The target is a bacterial acylphosphatase.

Target sequence: MKSGIVKGKVQGVMFRQTFIRALLKRQLLGGVSNDPREHDRVSFTIQGDEQKISEVLERLISVVPLNSWGASVTHLELLGAAIPIEQHQVTTANVDNFRWTQSVEFYL

Starting nanobody, numbered sequentially along the chain: QLQLVESGGGLVQAGGSMRLSCAASGSISNNAFGWHRQAPGKQRELVAAILDDITLYDDSVKGRFTISRDNTKNTVYLQMNSLKVEDTAVYYCARRRRGALVNKYWGQGTQVTVSS

Predicted starting complex, target first:
């Protein structure tokens, strides 16, 4: 289980949906949260197969844009301590409870 | 044809240091690079990655390993300090051009063996 932060164009651009859908596609569990004070900052947790986790992390920094709304990451840092998945705003368990536009394309 | 050649591996005692090099054909601008390792009987795992000023480290190596790049030499490095027996593996360099739907390219690997 790995937790971290990303900075960039990551709030207000469907990034949380993009991230969680990428986890679901890979059969990973996780969560993602907008920072309430720093609007370019998002925290995340990923749990599951280590090779699939590594793929997501590598694609977070290399794929530009991450979705058709222009989400992109300019900073990524892994944290030493994991943030429990249930503490996140959007998770692989609750993502379908949130409204999102079907016109957005996810590239992560 | 993109080519990656790893070098710098070998035998080292625990607590020692070693630097791996990944020489790339062509310019490394706008490319993400990663160091991966595979121990006998284990899956290949990400050790460190770099794109521009963004660096990423696996927790098991954070504070001991440093990834860096030299654009004038088209080379990416992995400085490995405070080596442990569990760091023994074949280390692979990988590159990917920044952008969606781009293939990842792998080097041939270099063996690192840490003896106690």
């Amino acid at each position: 289980m790995k937790s971290g932060i990303v900075k960039g164009k990551v709030q207000g651009v469907m990034f949380r949906q993009t991230f969680i859908r990428a986890l679901l596609k890979r059969q990973l569990l996780g969560g993602v949260s907008n920072d309430p004070r720093e609007h370019d900052r998002v925290s995340f947790t990923i749990q599951g197969d280590e090779q699939k986790i590594s793929e997501v992390l590598e694609r977070l920094i290399s794929v530009v844009p991450l979705n058709s709304w222009g989400a992109s990451v300019t900073h990524l840092e892994l944290l030493g301590a994991a943030i429990p998945i249930e503490q996140h705003q959007v998770t692989t368990a609750n993502v379908d409870n949130f409204r999102w536009t079907q016109s957005v394309e996810f590239y992560l | 044809q993109l080519q990656l050649v790893e070098s710098g591996g070998g035998l080292v005692q625990a607590g020692g240091s070693m630097r791996l090099s990944c020489a790339a054909s062509g310019s490394i601008s706008n490319n993400a690079f990663g160091w991966h390792r595979q121990a006998p009987g284990k899956q290949r795992e990400l050790v460190a990655a770099i794109l521009d000023d963004i660096t990423l480290y696996d927790d098991s190596v954070k504070g001991r390993f440093t990834i860096s790049r030299d654009n004038t030499k088209n080379t990416v490095y992995l400085q490995m300090n405070s080596l442990k027996v569990e760091d023994t593996a074949v280390y692979y360099c990988a590159r990917r051009r920044r952008g969606a739907l781009v293939n990842k390219y792998w080097g041939q690997g270099t063996q690192v063996t840490v003896s106690s």

All structures and binding effects here are computed estimates that await confirmation by experiment.

## Mutant 1: Gly99 and Lys104

Q: In the nanobody's CDR3 loop, Gly99 makes a backbone-to-backbone hydrogen bond with target Ser62, and Lys104 forms a salt bridge with target Glu58. Could Gly99→Tyr/Lys104→Asn weaken the interaction?

A: Yes, it is predicted to weaken it greatly, and no reliable binding pose emerges. Asparagine cannot replace the positive charge, and tyrosine may distort the loop. The starting sequence remains the working design.

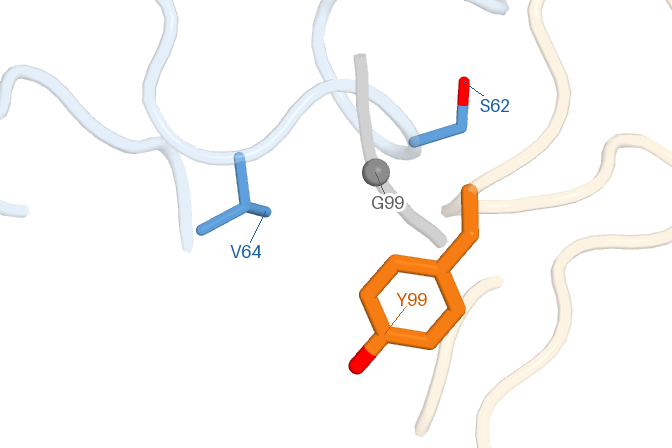
Gly99→Tyr is overlaid on the earlier pose near target Ser62 and Val64, with the old side chain gray, the new one orange and target residues blue. Only one of the repeated predictions is pictured each time, with dashes for its possible hydrogen bonds; the discussion ignores those that don't recur across predictions.

## Mutant 2: Arg97 and Arg98

Q: Binder Arg97 has no steady target contact, while Arg98 rests against target Val64. Any binding penalty from Arg97→Lys/Arg98→Leu?

A: Yes, a large predicted penalty, with no clear pose. Leucine might seem a natural partner for valine, but arginine's reach or charge may matter at either position.

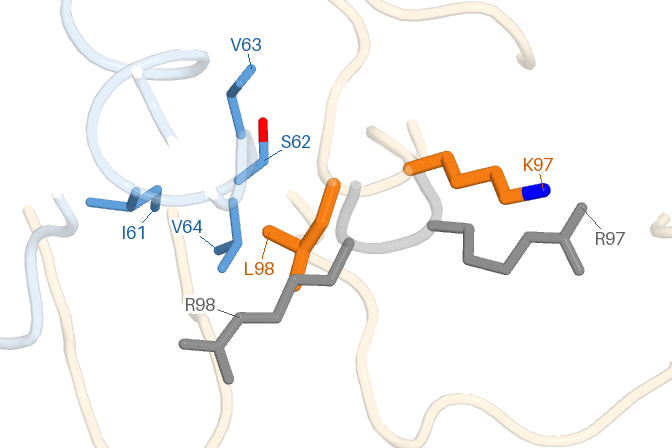
Arg97→Lys/Arg98→Leu is overlaid on the earlier pose beside target Ile61, Ser62, Val63 and Val64.

## Mutant 3: Ile54 and Asp58

Q: In CDR2, Ile54 touches target Ile61 and Thr74, while Asp58 pairs with target Lys2 and sits near the like-charged Glu50. Would Ile54→His/Asp58→Trp give a stronger or weaker binder?

A: Much weaker, by prediction, and its placement becomes uncertain. Putting a polar ring on a hydrophobic contact could be responsible, as could trading a salt bridge for bulk.

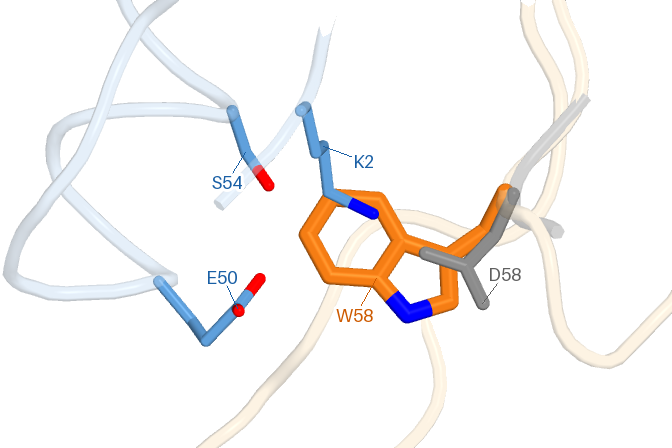
Asp58→Trp is overlaid on the earlier pose near target Lys2, Glu50 and Ser54.

## Mutant 4: Leu51 and Tyr57

Q: CDR2's Leu51 leans on target Ile61, and Tyr57 grazes target Leu78. If we swap in Leu51→Arg/Tyr57→Trp, does the binder hold on any differently?

A: Yes, it is expected to lose much of its hold, with no convincing pose. Burying a charge against Ile61 is a plausible cause, though the larger ring may contribute.

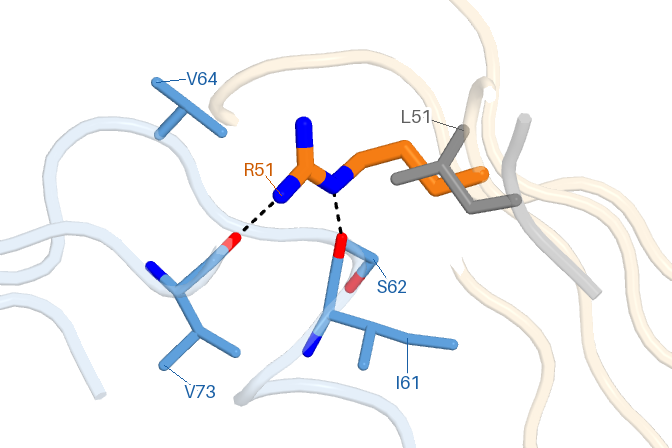
Leu51→Arg is shown with target Ile61, Ser62, Val64 and Val73.

## Mutant 5: Ala49 and Leu56

Q: In CDR2, Ala49 just reaches target Ile61, and Leu56 lies against target Leu76 and Leu78. True or false: Ala49→Leu/Leu56→Phe makes a weaker binder.

A: False; predicted binding barely shifts. Leu49 meets target Glu58 and Ile61, Phe56 adds target Leu57, and binder Arg96 gains a salt bridge to Glu58. The cost of fitting larger side chains may cancel these gains, and neither mutation is kept.

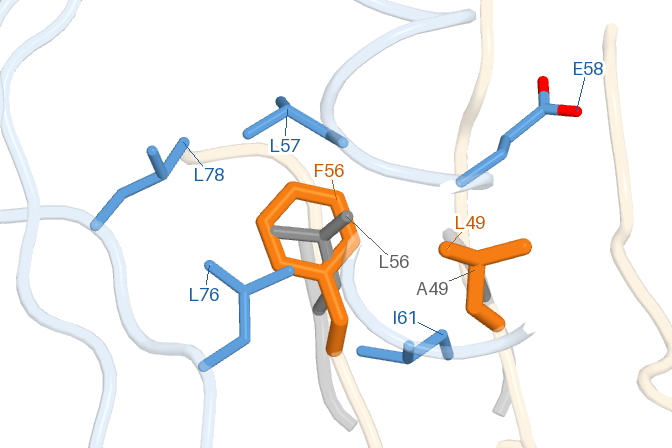
Ala49→Leu/Leu56→Phe is shown with target Leu57, Glu58, Ile61, Leu76 and Leu78.

## Mutant 6: Gly99

Q: Binder Gly99 bonds to the backbone of target Ser62. Is Gly99→Trp predicted to improve on the working design?

A: No, it is a big step backward, leaving no dependable pose. As tyrosine also hinted, this close backbone approach probably needs glycine's small size or flexibility.

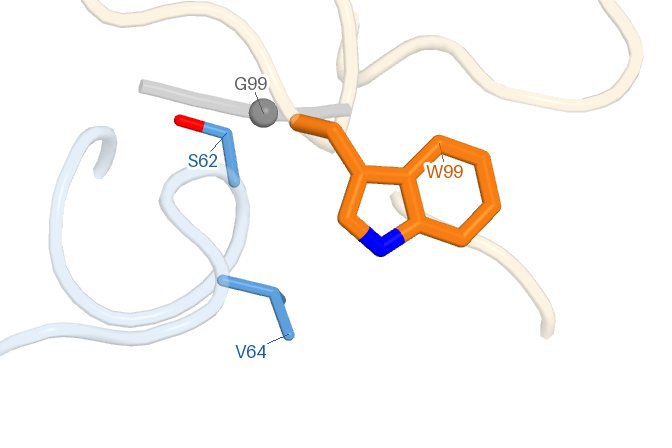
Gly99→Trp appears beside target Ser62 and Val64.

## Mutant 7: Arg96

Q: CDR3's Arg96 sits near another positive charge, target Arg59. Could Arg96→Thr weaken the interaction?

A: Yes, the prediction is far weaker binding, without a settled pose. Although the mutation removes an apparent repulsion, arginine may offer more by shaping the loop or attracting nearby target Glu58.

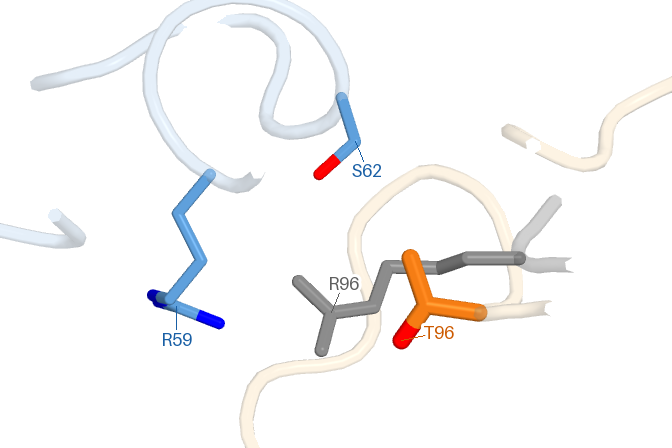
Arg96→Thr appears beside target Arg59 and Ser62.

## Mutant 8: Leu56

Q: Binder Leu56 contacts Leu76 and Leu78 on a target strand. Any binding penalty from Leu56→Ile?

A: None; it's a large predicted bonus, and this becomes the working design. Ile56 touches Leu76 along with Leu57 and Ile61 on the target's helix. Framework Leu46 also gains contact with Leu57 and a backbone hydrogen bond to target Ser54. Isoleucine branches closer to the backbone than leucine, which may fit the hydrophobic patch between helix and strand more snugly.

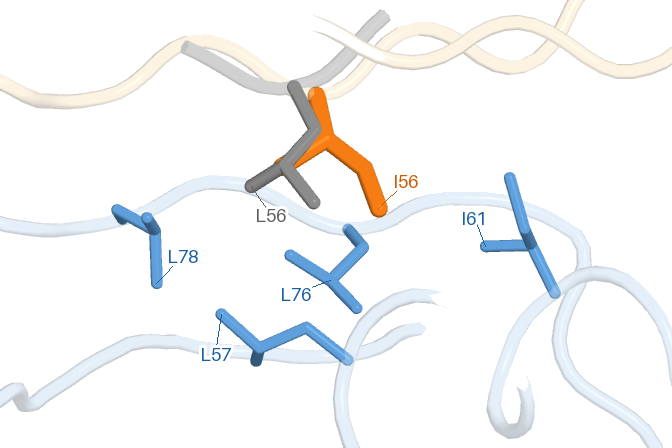
Leu56→Ile is shown among target Leu57, Ile61, Leu76 and Leu78.

## Mutant 9: Asn103

Q: CDR3's Asn103 makes no lasting contact with the target. Would you call Asn103→Glu a stronger or weaker binder?

A: Weaker, as modelled. Glu103 has no steady target partner either, so the contacts don't explain the loss.

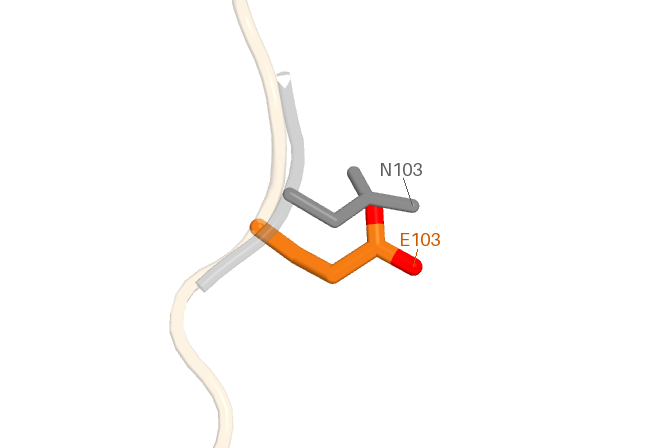
Asn103→Glu has no target residue close enough to draw.

## Mutant 10: Thr55 and Ala100

Q: CDR2's Thr55 brushes target Leu76, and CDR3's Ala100 makes a backbone hydrogen bond to target Arg59. Does Thr55→Ile/Ala100→Phe change the binder's hold?

A: Yes, its predicted hold loosens. Ile55 stays peripheral, while Phe100 reaches target Tyr107 but loses the Arg59 bond. Binder Arg96 and Arg98 now touch target Ser62, and Gly99 bonds to the backbone of target Val64. The ring may shift the loop unfavorably, though its effect isn't isolated.

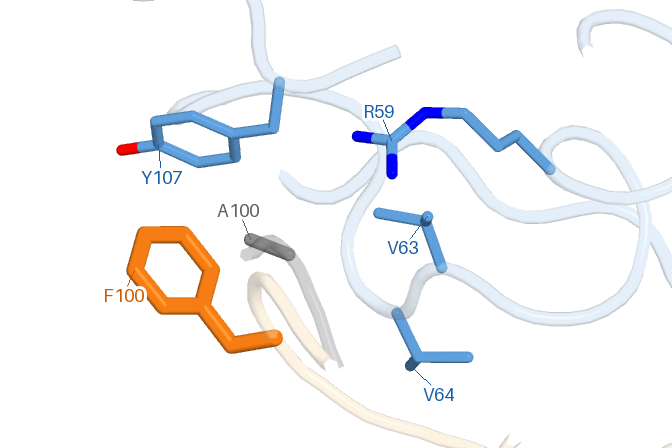
Ala100→Phe is shown with target Arg59, Val63, Val64 and Tyr107.

## Mutant 11: Tyr57

Q: Binder Tyr57 only skims target Leu78. True or false: Tyr57→Phe weakens binding.

A: False; computed binding is about the same, and the working design keeps tyrosine. Phe57 makes equally faint contact, suggesting that the hydroxyl contributes little.

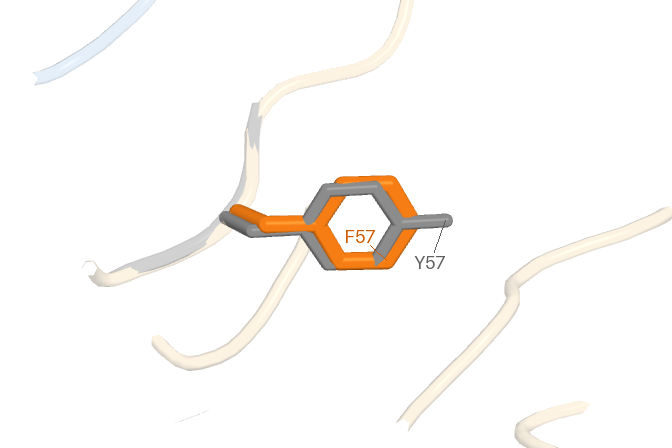
Tyr57→Phe appears with no target residue near enough to draw.

## Mutant 12: Arg98

Q: Binder Arg98 rests on Val64 in a target loop. Is Arg98→Lys predicted to be an improvement?

A: No, a step backward. Lys98 still touches Val64, but binder Ala100 loses its backbone bond to target Arg59. Since the charge is unchanged, arginine's longer, broader side chain may be what helps position the loop.

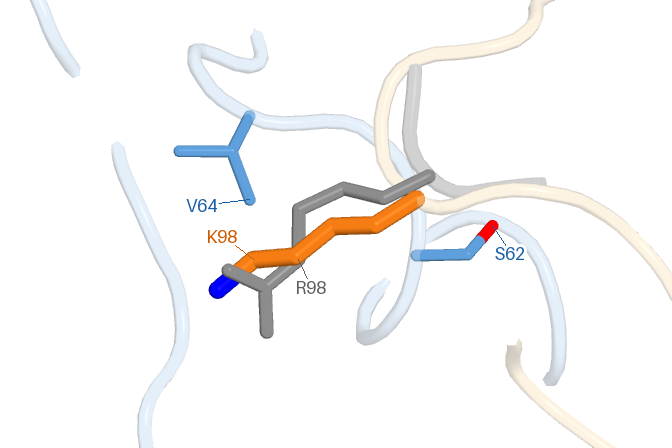
Arg98→Lys appears beside target Ser62 and Val64.

## Mutant 13: Tyr57 again

Q: Given how lightly binder Tyr57 touches target Leu78, could Tyr57→Gly weaken the interaction?

A: Yes, severely, according to the prediction. The faint contact persists, and binder Arg44 even gains a backbone hydrogen bond to target Gln51, so lost contacts aren't the explanation. Since phenylalanine is tolerated, the six-membered ring may brace the nanobody's own structure.

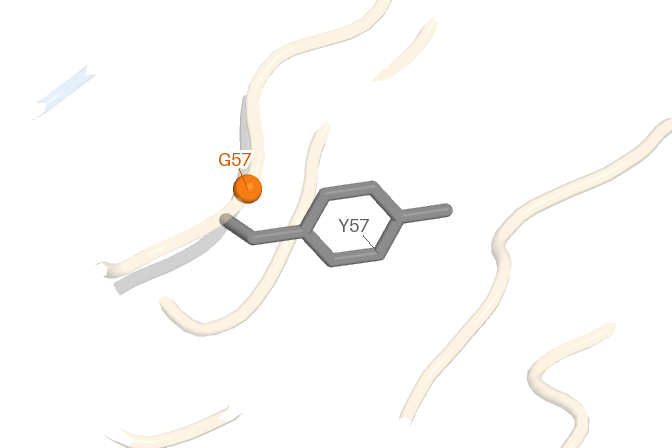
Tyr57→Gly has no target residue within drawing distance.

## Mutant 14: Leu51 and Ala100

Q: Binder Leu51 contacts target Ile61, and Ala100 has its backbone bond to target Arg59. Any binding penalty from Leu51→Ile/Ala100→Ile?

A: Yes, a penalty is predicted. Both contacts survive, while Ile51 adds target Ser62 and Ile100 adds target Tyr107. The contacts offer no explanation, and either mutation could be responsible.

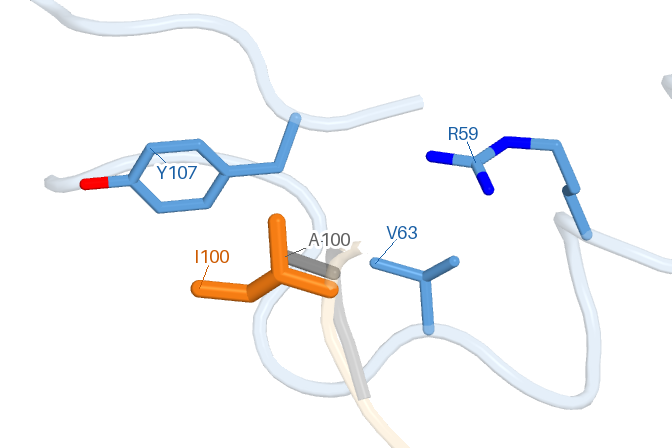
Ala100→Ile is shown with target Arg59, Val63 and Tyr107.

## Mutant 15: Ala100

Q: Binder Ala100 hydrogen-bonds through its backbone to target Arg59. Would Ala100→Tyr alone give a stronger or weaker binder?

A: Weaker, by prediction. Like phenylalanine, Tyr100 meets target Tyr107 and gives up the Arg59 bond. An aromatic ring seems too bulky to allow both.

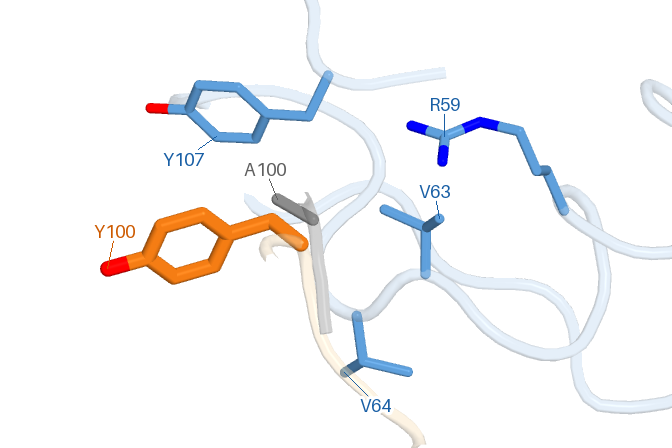
Ala100→Tyr is shown with target Arg59, Val63, Val64 and Tyr107.

## Mutant 16: Ile56

Q: Binder Ile56 nestles among target Leu57, Ile61 and Leu76. If we swap in Ile56→Met, does the binder hold on any differently?

A: Yes, its computed hold drops sharply, and no trustworthy pose remains. Methionine is hydrophobic too, but flexible and unbranched, so this patch probably selects for shape as well.

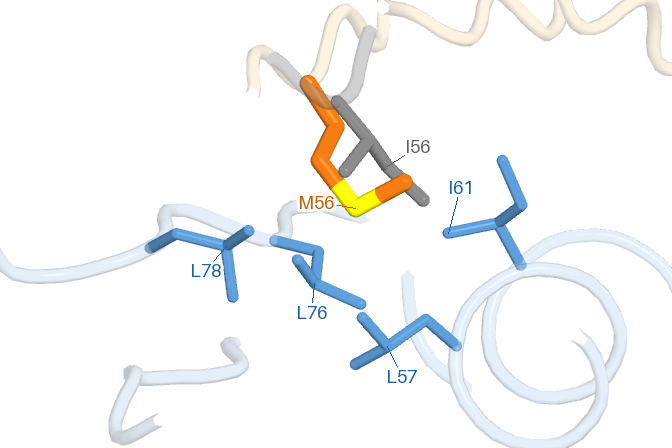
Ile56→Met is shown among target Leu57, Ile61, Leu76 and Leu78.

## Mutant 17: Gly34 and Tyr57

Q: CDR1's Gly34 scarcely reaches target Glu58, and binder Tyr57 grazes target Leu78. True or false: Gly34→Glu/Tyr57→His makes a weaker binder.

A: True, it is predicted to be far weaker, with its position on the target unresolved. Glu34 could crowd and repel Glu58, and histidine may be a poor substitute for tyrosine's ring.

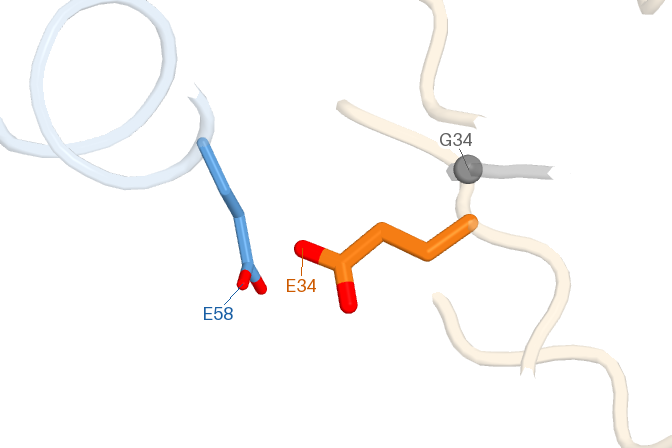
Gly34→Glu appears beside target Glu58.

## Mutant 18: Ala32 and Ala100

Q: CDR1's Ala32 lightly touches target Ser62, and binder Ala100 bonds through its backbone to target Arg59. Is Ala32→Leu/Ala100→Val predicted to improve on the working design?

A: Yes, it is an improvement, and both mutations carry forward. Leu32 covers target Glu58, Ile61 and Ser62, while Val100 reaches target Tyr107 and keeps the Arg59 bond. Binder Arg96 gains a salt bridge to Glu58, though binder Leu46 loses its contact there. Moderately sized hydrophobic side chains may fill gaps without displacing the backbone, but neither can take sole credit.

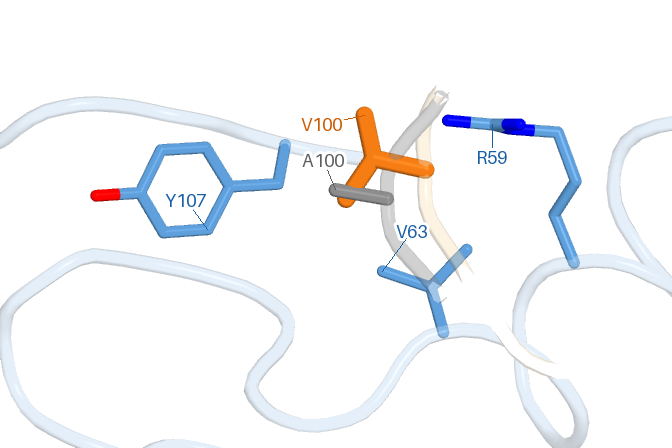
Ala100→Val is shown with target Arg59, Val63 and Tyr107.

## Mutant 19: Arg96 and Val100

Q: Binder Arg96 now forms salt bridges with target Glu55 and Glu58 while staying near Arg59. Val100 bonds to that same arginine and touches target Tyr107. Could Arg96→Tyr/Val100→Trp weaken the interaction?

A: Yes, a large loss is expected, and no credible pose emerges. Tyrosine cannot form the salt bridges, and tryptophan may crowd the loop, so both could contribute.

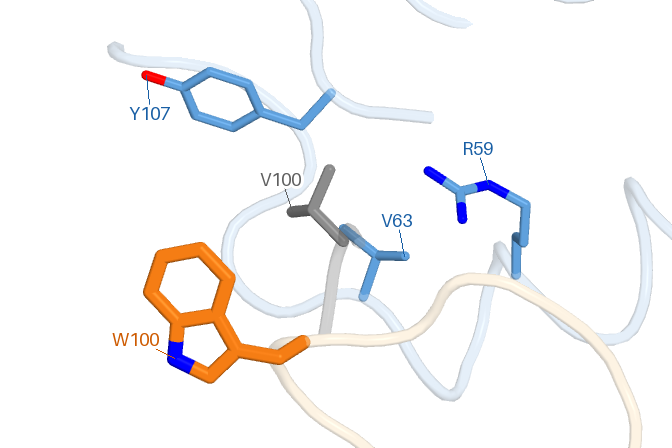
Val100→Trp is overlaid on the earlier pose near target Arg59, Val63 and Tyr107.

## What the predictions favor

The best design is mutant 18, which carries Ala32→Leu/Leu56→Ile/Ala100→Val. It has a confidently modelled interface and is predicted to bind far better than the starting nanobody.

Final sequence: QLQLVESGGGLVQAGGSMRLSCAASGSISNNLFGWHRQAPGKQRELVAAILDDITIYDDSVKGRFTISRDNTKNTVYLQMNSLKVEDTAVYYCARRRRGVLVNKYWGQGTQVTVSS

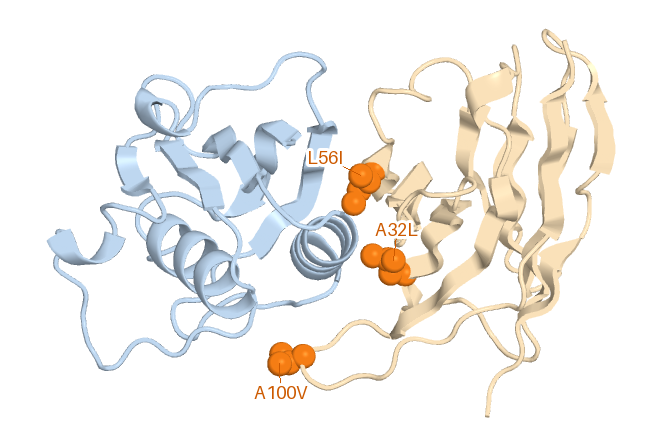
The final complex shows the target in pale blue and the binder in pale orange, with side chains that differ from the start as orange spheres.

The predictions favor closely fitted aliphatic side chains around target Ile61, which binder Leu32, Leu51, Ile54 and Ile56 all touch. The clearest preference is for isoleucine at 56, where it spans the target's helix and strand.

Around that core, they favor complementary charges. Binder Arg96 pairs with target Glu55 and Glu58, and binder Lys104 and His36 also engage Glu58. Binder Asp58 pairs with target Lys2, and framework Lys62 with target Glu77. Of these, only Arg96 is tested alone.

In CDR3, the favored combination is arginine at 98, glycine at 99 and a compact residue such as valine at 100, preserving the backbone bonds to target Ser62 and Arg59. Binder position 57 does best with tyrosine or phenylalanine, despite its slight contact.

The predictions argue against aromatic bulk at binder positions 99 and 100, methionine at 56, glycine at 57, glutamate at 103 and replacing Arg96 or Arg98. Charges at 34 and 51 also look risky, though they appear only in double mutants. Extra contacts alone do not ensure better predicted binding: the designs that improve refine the hydrophobic fit while keeping the backbone bonds and salt bridges in place.